Nanobody substitutions against a Mediterraneibacter PTS sugar transporter subunit IIB

Target sequence: MQGRPVKILIACGSGIATSTLAAQGVREICEERGIEAVIQKSNMSEVMSKASQVDIVFTTNMYREELPVPLMSVTALITGIGEEAVKKKCGDLLEEVASKI

Starting nanobody (VHH): EVQLQASGGGLVQAGGSLRLSCAASGRGFVAVITAWFRQAPGKEREFVTAIYVIDGSTSYTDSVKGRFTISRDNAKNTVYLEMNSLKPEDTAVYYCATTQLYDVPDVSLESEYAYWGQGTQVTVSS

The two are predicted to dock like this:
Amino acid sequence: MQGRPVKILIACGSGIATSTLAAQGVREICEERGIEAVIQKSNMSEVMSKASQVDIVFTTNMYREELPVPLMSVTALITGIGEEAVKKKCGDLLEEVASKI
Amino acid sequence: EVQLQASGGGLVQAGGSLRLSCAASGRGFVAVITAWFRQAPGKEREFVTAIYVIDGSTSYTDSVKGRFTISRDNAKNTVYLEMNSLKPEDTAVYYCATTQLYDVPDVSLESEYAYWGQGTQVTVSS
Repeated sequence: MQGRPVKILIACGSGIATSTLAAQGVREICEERGIEAVIQKSNMSEVMSKASQVDIVFTTNMYREELPVPLMSVTALITGIGEEAVKKKCGDLLEEVASKI
Repeated sequence: EVQLQASGGGLVQAGGSLRLSCAASGRGFVAVITAWFRQAPGKEREFVTAIYVIDGSTSYTDSVKGRFTISRDNAKNTVYLEMNSLKPEDTAVYYCATTQLYDVPDVSLESEYAYWGQGTQVTVSS
């Protein structure tokens, strides 16, 4: 049982439209899995400073710095290429994060 | 902070078995990929096996396929390496390593892992 909402940071390097689509995709995954979440959006330059304030970071760009929390690309939610696999991986990771907070 | 504790090493006869454990500590830490590397005397450290902790998918170096099995227990934040049919050439210090980064292009590269355990000695006598 989750004690509090999972804090999610979604970081995008381009366009507000891509961050909105990624946030909606992640929100749908949370709803399907019964995970309470709070979603915050940022640009890529803020990721390092904001990562310590959230439980997990998703990006729509290739970003591969070690953070104090898990990091995964959800670009497939925007492009549609490999979307079902990314939805499963994203949901599984979110469940693991939720179980540890 | 985050610590990896590798244990389970020891001295065993050729053909024997050992089970190594890699326990991750740290409140809220989520291991995403965990790997075992080994370093024999006088040799460079080499990749042995890795597991994506979240979905259970695995990778093995050719020399251990069929003999070694990597597995996970997410509730205990622990990864296991079951080593069977051990040979003298498996003698090495075994290190576990982990990362919270999901998108890793090559799990066999040491540079992909941010967190490392101390290592546990495995010695296989003939």

The site on subunit IIB comprises a loop (Arg64 to Pro70), a strand (Leu71 to Ser73) and a helix face (Lys89 to Lys100). The binder's CDR3 lies along the loop and strand, while CDR1, CDR2 and framework residues meet the helix. Numbering is sequential along each chain, without an antibody scheme.

All structures here are predicted, and every binding outcome is computed from them rather than measured. Each candidate is built on the reference, the best design so far.

Predicted affinity after p.Val30Tyr stands far below that of the reference. In CDR1, Val30 rests against target Pro70, Val97 and Lys100. With tyrosine there is no reliable model of the complex, so it is only an inference that the ring is too large for this niche between loop and helix.

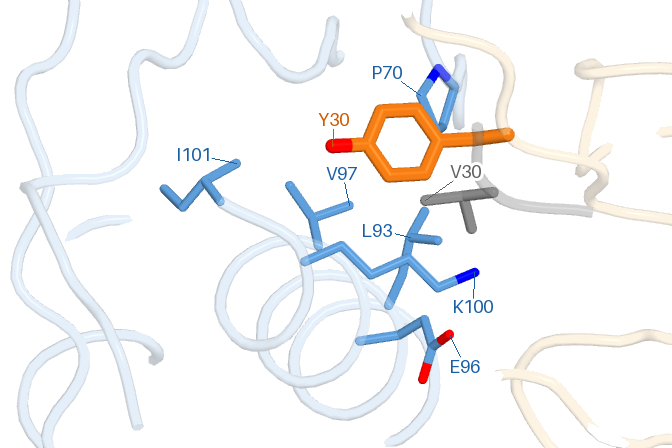
Binder p.Val30Tyr by target Pro70, Val97 and Lys100, with the old side chain gray, the new one orange and target residues blue. In every panel, a dashed line is a polar contact in that particular model; only those that persist from model to model count as bonds in the text.

Consider p.Gln100Tyr, which is predicted to hurt binding severely. Gln100 in CDR3 hydrogen-bonds through its backbone to target Glu66 and Leu71, reaches the Pro68 backbone with its side chain, and lies against Val69 and Pro70. The candidate cannot be placed with confidence. A rigid ring probably cannot reproduce the fit of the flexible amide.

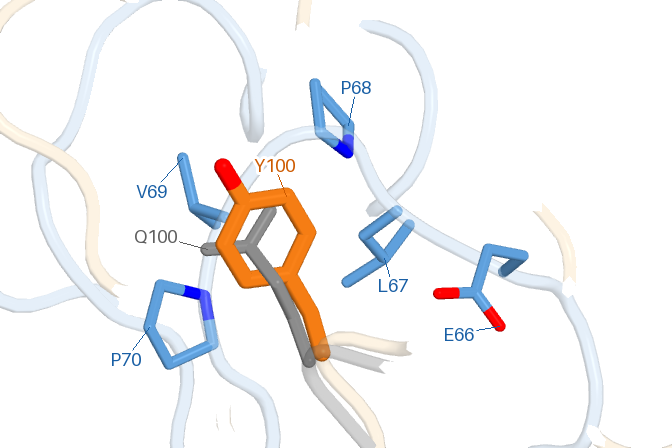
Binder p.Gln100Tyr beside target Glu66 to Pro70.

The combination p.Val30Phe/p.Val32Trp/p.Glu112Asp leaves the modelled hold on the target far looser. Beforehand, binder Val32 (CDR1) only grazes target Pro70 and Leu93, and binder Glu112 (CDR3) grazes target Arg64. No dependable pose emerges afterward. Another ring at position 30 suggests crowding, but the substitutions cannot be judged separately.

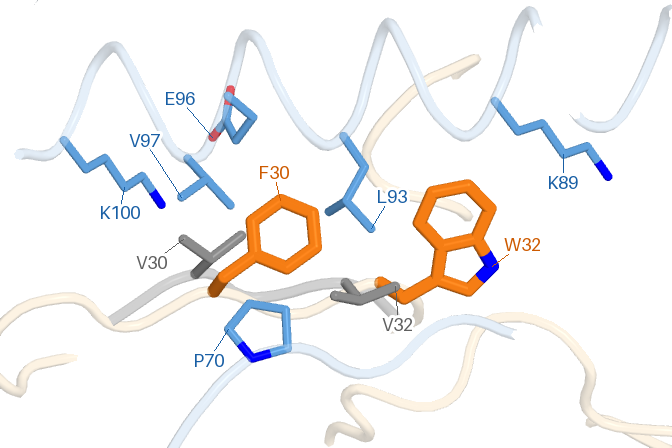
Binder p.Val30Phe/p.Val32Trp near target Pro70, Leu93 and Val97.

Variant p.Pro105Ile has a predicted affinity about matching the reference. Either residue at this CDR3 position leans on target Arg64, so a nonpolar contact seems available without the proline ring. Pro105 stays.

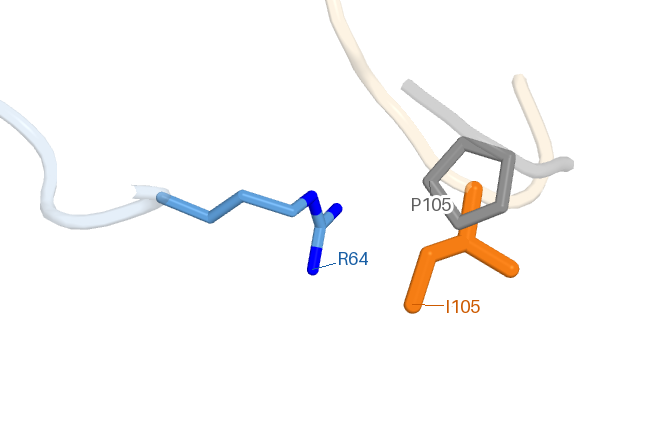
Binder p.Pro105Ile beside target Arg64.

Entry note: p.Asp103Glu is expected to bind about as tightly as the reference. Asp103 in CDR3 hydrogen-bonds to the backbone of target Ser73. The longer glutamate keeps that bond, settles against target Met72 and Ser73, and bonds through its own backbone to Arg64. The added contacts bring no evident gain, and Asp103 stays.

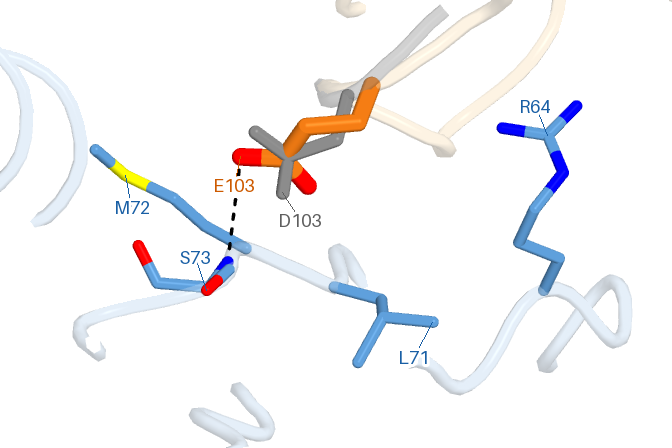
Binder p.Asp103Glu with target Arg64, Met72 and Ser73.

The p.Ser57Arg mutant looks like an improvement in predicted binding. Ser57 in CDR2 has no consistent target contact, while arginine comes near target Lys89, a normally unfavorable pairing of like charges. Elsewhere, binder Glu112 gains a salt bridge to target Arg64, so the benefit may be indirect. This candidate becomes the reference.

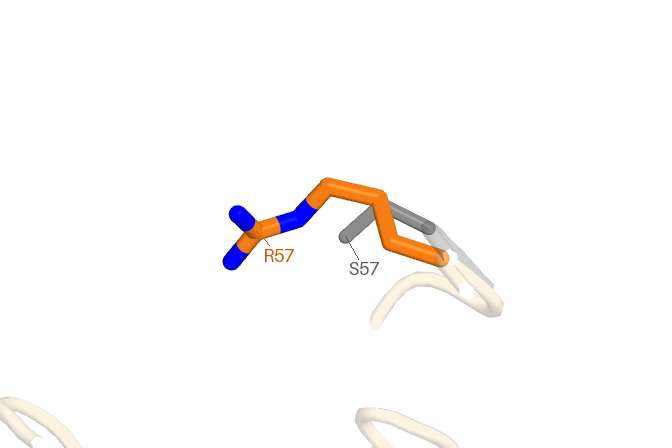
Binder p.Ser57Arg, with no target residue near enough to show.

Computed affinity after p.Phe29Leu falls far below that of the reference. Phe29 in CDR1 only brushes target Lys100, yet the leucine candidate has no trustworthy pose. So slight a contact does not explain the loss; the ring may instead support the shape of CDR1.

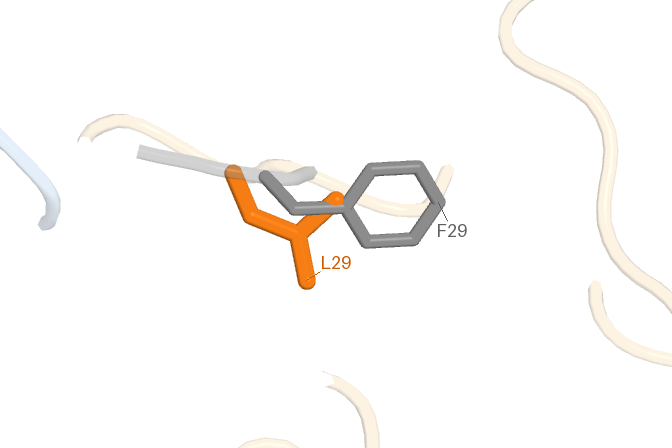
Binder p.Phe29Leu, with no target residue within drawing range.

Next is p.Tyr115Trp, which leaves predicted binding essentially unchanged. In this reference, CDR3 Tyr115 skims target Glu66, Leu67 and Pro68, and tryptophan skims only Glu66. The larger ring apparently finds nothing more to grip, and Tyr115 stays.

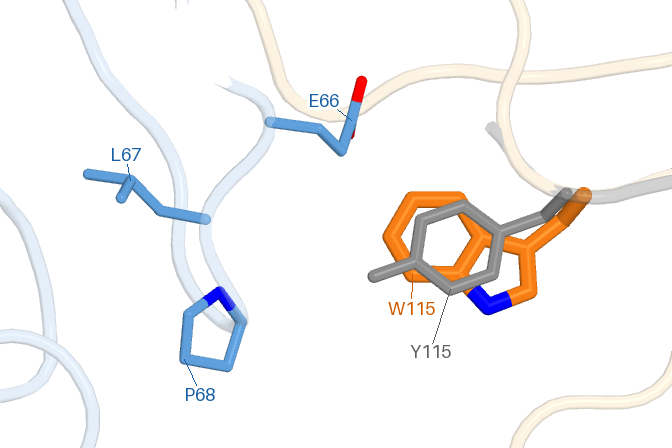
Binder p.Tyr115Trp near target Glu66, Leu67 and Pro68.

The substitution p.Asp55Glu makes the modelled hold tighter. Asp55 in CDR2 makes no lasting target contact. Glutamate, longer by a methylene, just reaches target Lys89, and binder Arg57 no longer sits close to that lysine. Better charge balance is a plausible reason. The reference now carries Glu55 and Arg57.

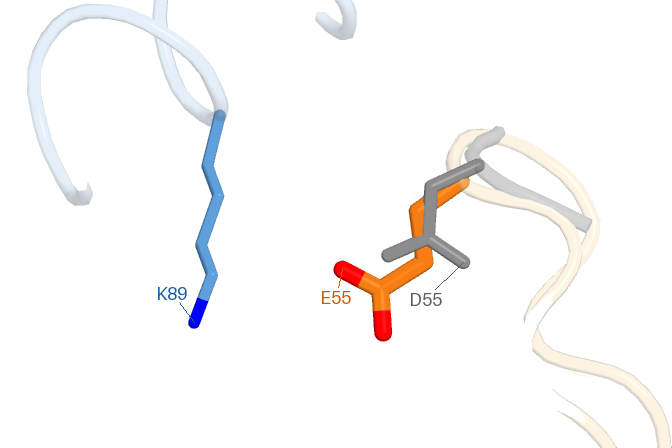
Binder p.Asp55Glu near target Lys89.

Variant p.Leu101Ile shows sharply decreased predicted affinity. Both isomers at this CDR3 position lie against target Arg64, Glu66 and Leu71, so the contacts do not explain the drop. The reference is unchanged.

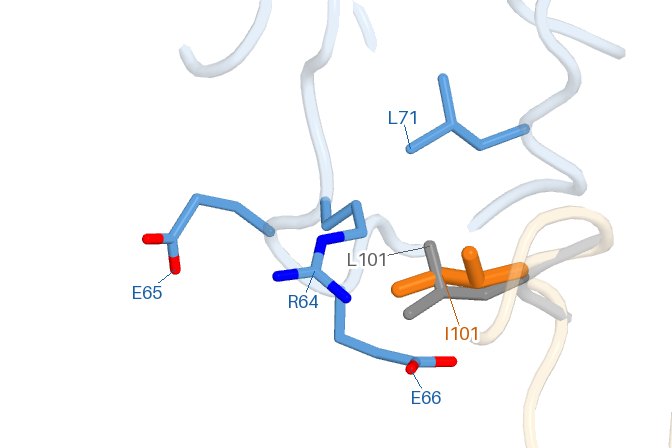
Binder p.Leu101Ile among target Arg64, Glu66 and Leu71.

Entry note: p.Asp103Ser is predicted to bind less tightly than the reference. The shorter, neutral serine loses the hydrogen bond to the target Ser73 backbone and has only glancing contact with Arg64 and Ser73. Binder Arg57 also returns to the vicinity of target Lys89. Either change could contribute.

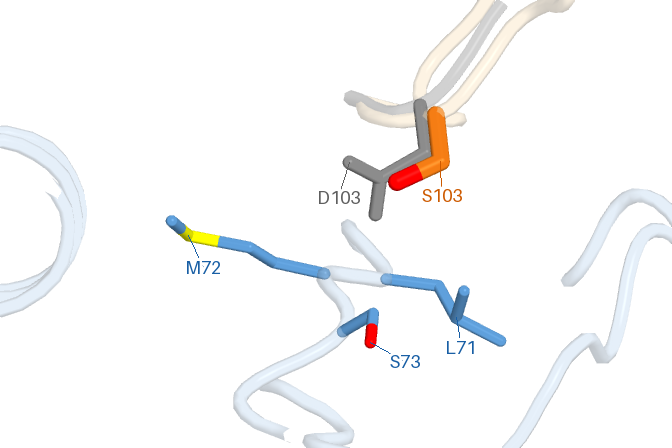
Binder p.Asp103Ser along target Leu71, Met72 and Ser73.

Frankly, p.Gln100Phe looks like a large step backward in predicted binding. Phenylalanine has no polar side-chain group to offer the target Pro68 backbone, and no convincing pose results. As with tyrosine, a ring seems a poor replacement for the amide.

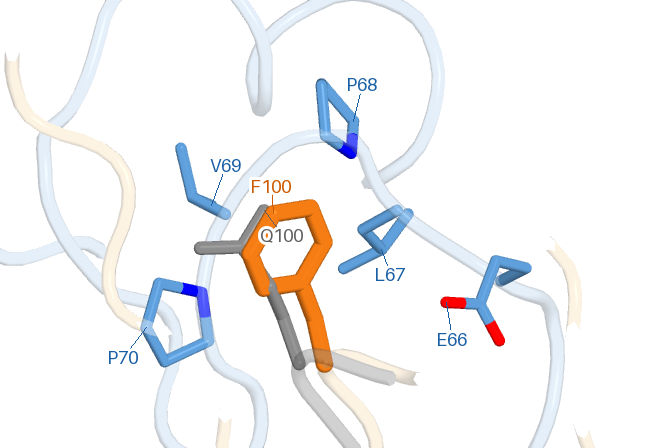
Binder p.Gln100Phe beside target Glu66 to Pro70.

Predicted affinity after p.Tyr52His/p.Val53Asn/p.Leu101Ile stands above that of the reference. CDR2 positions 52 and 53 have no stable target contact before or after. Binder Ile101 keeps leucine's packing against target Glu66 but not against Arg64 or Leu71. Binder Tyr102 gains contact with target Leu93, while binder Asp103 loses its bond to target Ser73.

Since p.Leu101Ile alone fares far worse on the same reference, the CDR2 pair evidently changes the result, perhaps by altering how the loops settle together. Their separate roles are unknown. All three substitutions enter the reference.

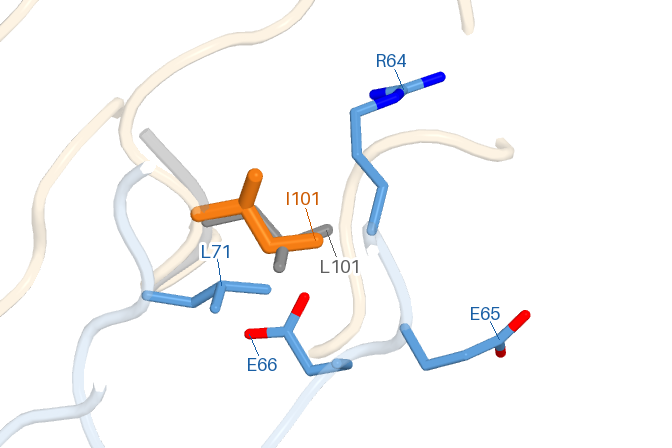
The binder's p.Leu101Ile substitution with target Arg64, Glu66 and Leu71.

Take p.Phe29Leu/p.Tyr102Met/p.Tyr115Trp, which is predicted to hurt binding greatly. In CDR3, Met102 preserves tyrosine's backbone bond to target Leu71 and its packing against Met72, Lys89 and Leu93. Binder Leu29 loses the light touch on target Lys100, and binder Trp115 only grazes the target loop where tyrosine rests on Glu66. Elsewhere, binder Glu55 gains packing against target Lys89, and binder Asn74 comes off target Glu96. Leu29 is a suspect given its earlier result, but this candidate does not isolate it.

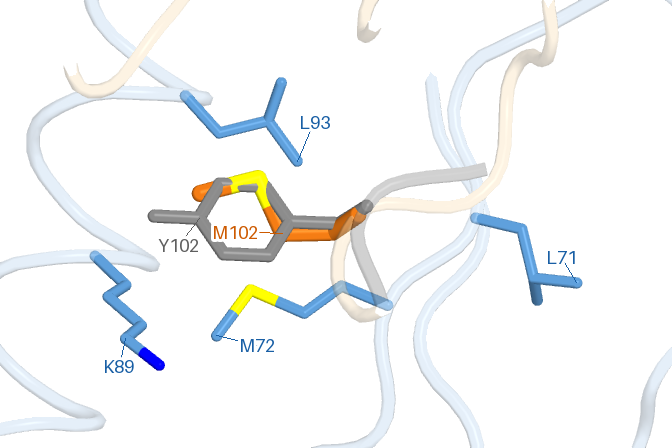
Binder p.Tyr102Met among target Leu71, Met72, Lys89 and Leu93.

On the present reference, p.Gln100Phe leaves the computed hold far looser. This time there is a pose to inspect. Phe100 lies against target Pro68, Val69 and Pro70 and keeps the backbone bond to Leu71, but the hydrogen bonds to Glu66 and Pro68 disappear. Binder Val30 and Val32 gain contact with target Glu96 and Pro70, respectively. Extra packing apparently cannot repay the lost polar contacts.

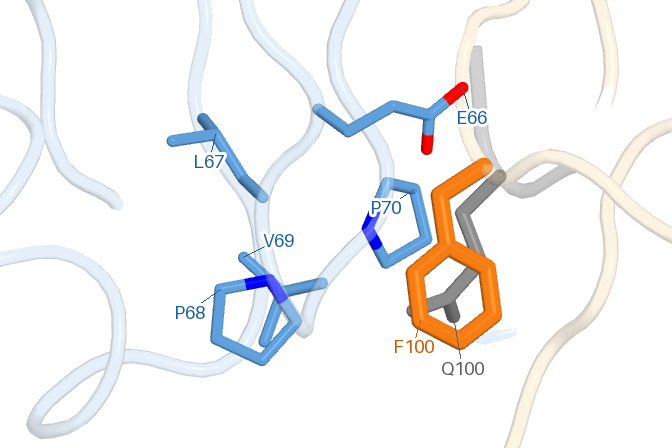
Binder p.Gln100Phe with target Glu66, Pro68, Val69 and Pro70.

Variant p.Val30Pro/p.Glu55Leu/p.Tyr102Asp has greatly decreased predicted affinity and no reliable pose. Proline may distort CDR1, leucine cannot make the salt bridge that binder Glu55 now forms with target Lys89, and aspartate puts a charge where tyrosine covers target Met72 and Leu93. Any of these could be responsible.

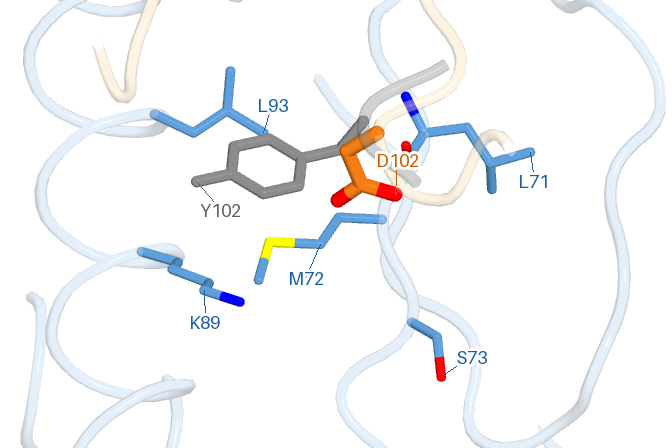
Binder p.Tyr102Asp, overlaid on the reference pose, near target Leu71, Met72, Lys89 and Leu93.

The best design overall is p.Tyr52His/p.Val53Asn/p.Asp55Glu/p.Ser57Arg/p.Leu101Ile. Its interface is modelled with confidence, and its predicted binding is far better than that of the starting nanobody.

Final sequence: EVQLQASGGGLVQAGGSLRLSCAASGRGFVAVITAWFRQAPGKEREFVTAIHNIEGRTSYTDSVKGRFTISRDNAKNTVYLEMNSLKPEDTAVYYCATTQIYDVPDVSLESEYAYWGQGTQVTVSS

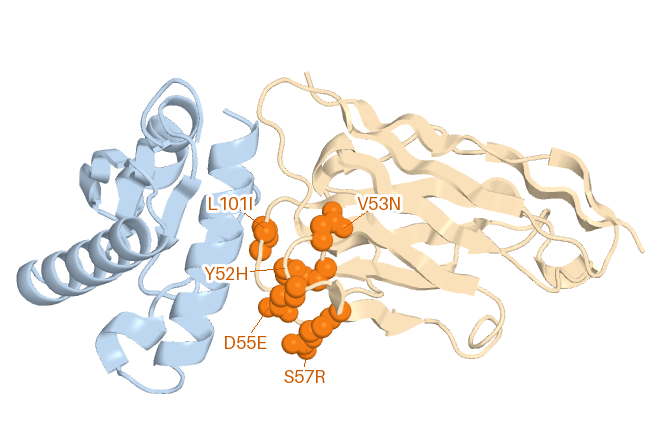
The whole final complex, with the target pale blue, the binder pale orange and side chains that differ from the start as orange spheres.

The predictions favor a CDR3 whose backbone pairs with target Leu71 through binder positions 100 and 102. Glutamine suits position 100, where its amide reaches the target Pro68 backbone, and tyrosine at 102 covers target Met72, Lys89 and Leu93. Along the helix, compact hydrophobic side chains supply the packing: binder Val30 by target Pro70, Val97 and Lys100, and the unvaried binder Ile54 by Asp92, Leu93 and Glu96.

Around this core, the favored design sets acids against the target's bases, binder Glu55 with Lys89 and binder Glu112 with Arg64. Either acid serves at binder position 103, where serine fares worse. The gains all involve CDR2 positions that start without steady contact, whereas the swaps tested singly at binder positions 105 and 115 make little difference. The predictions argue against aromatic rings at binder positions 30 and 100, leucine in place of Phe29, and Ile101 without the accompanying changes at 52 and 53.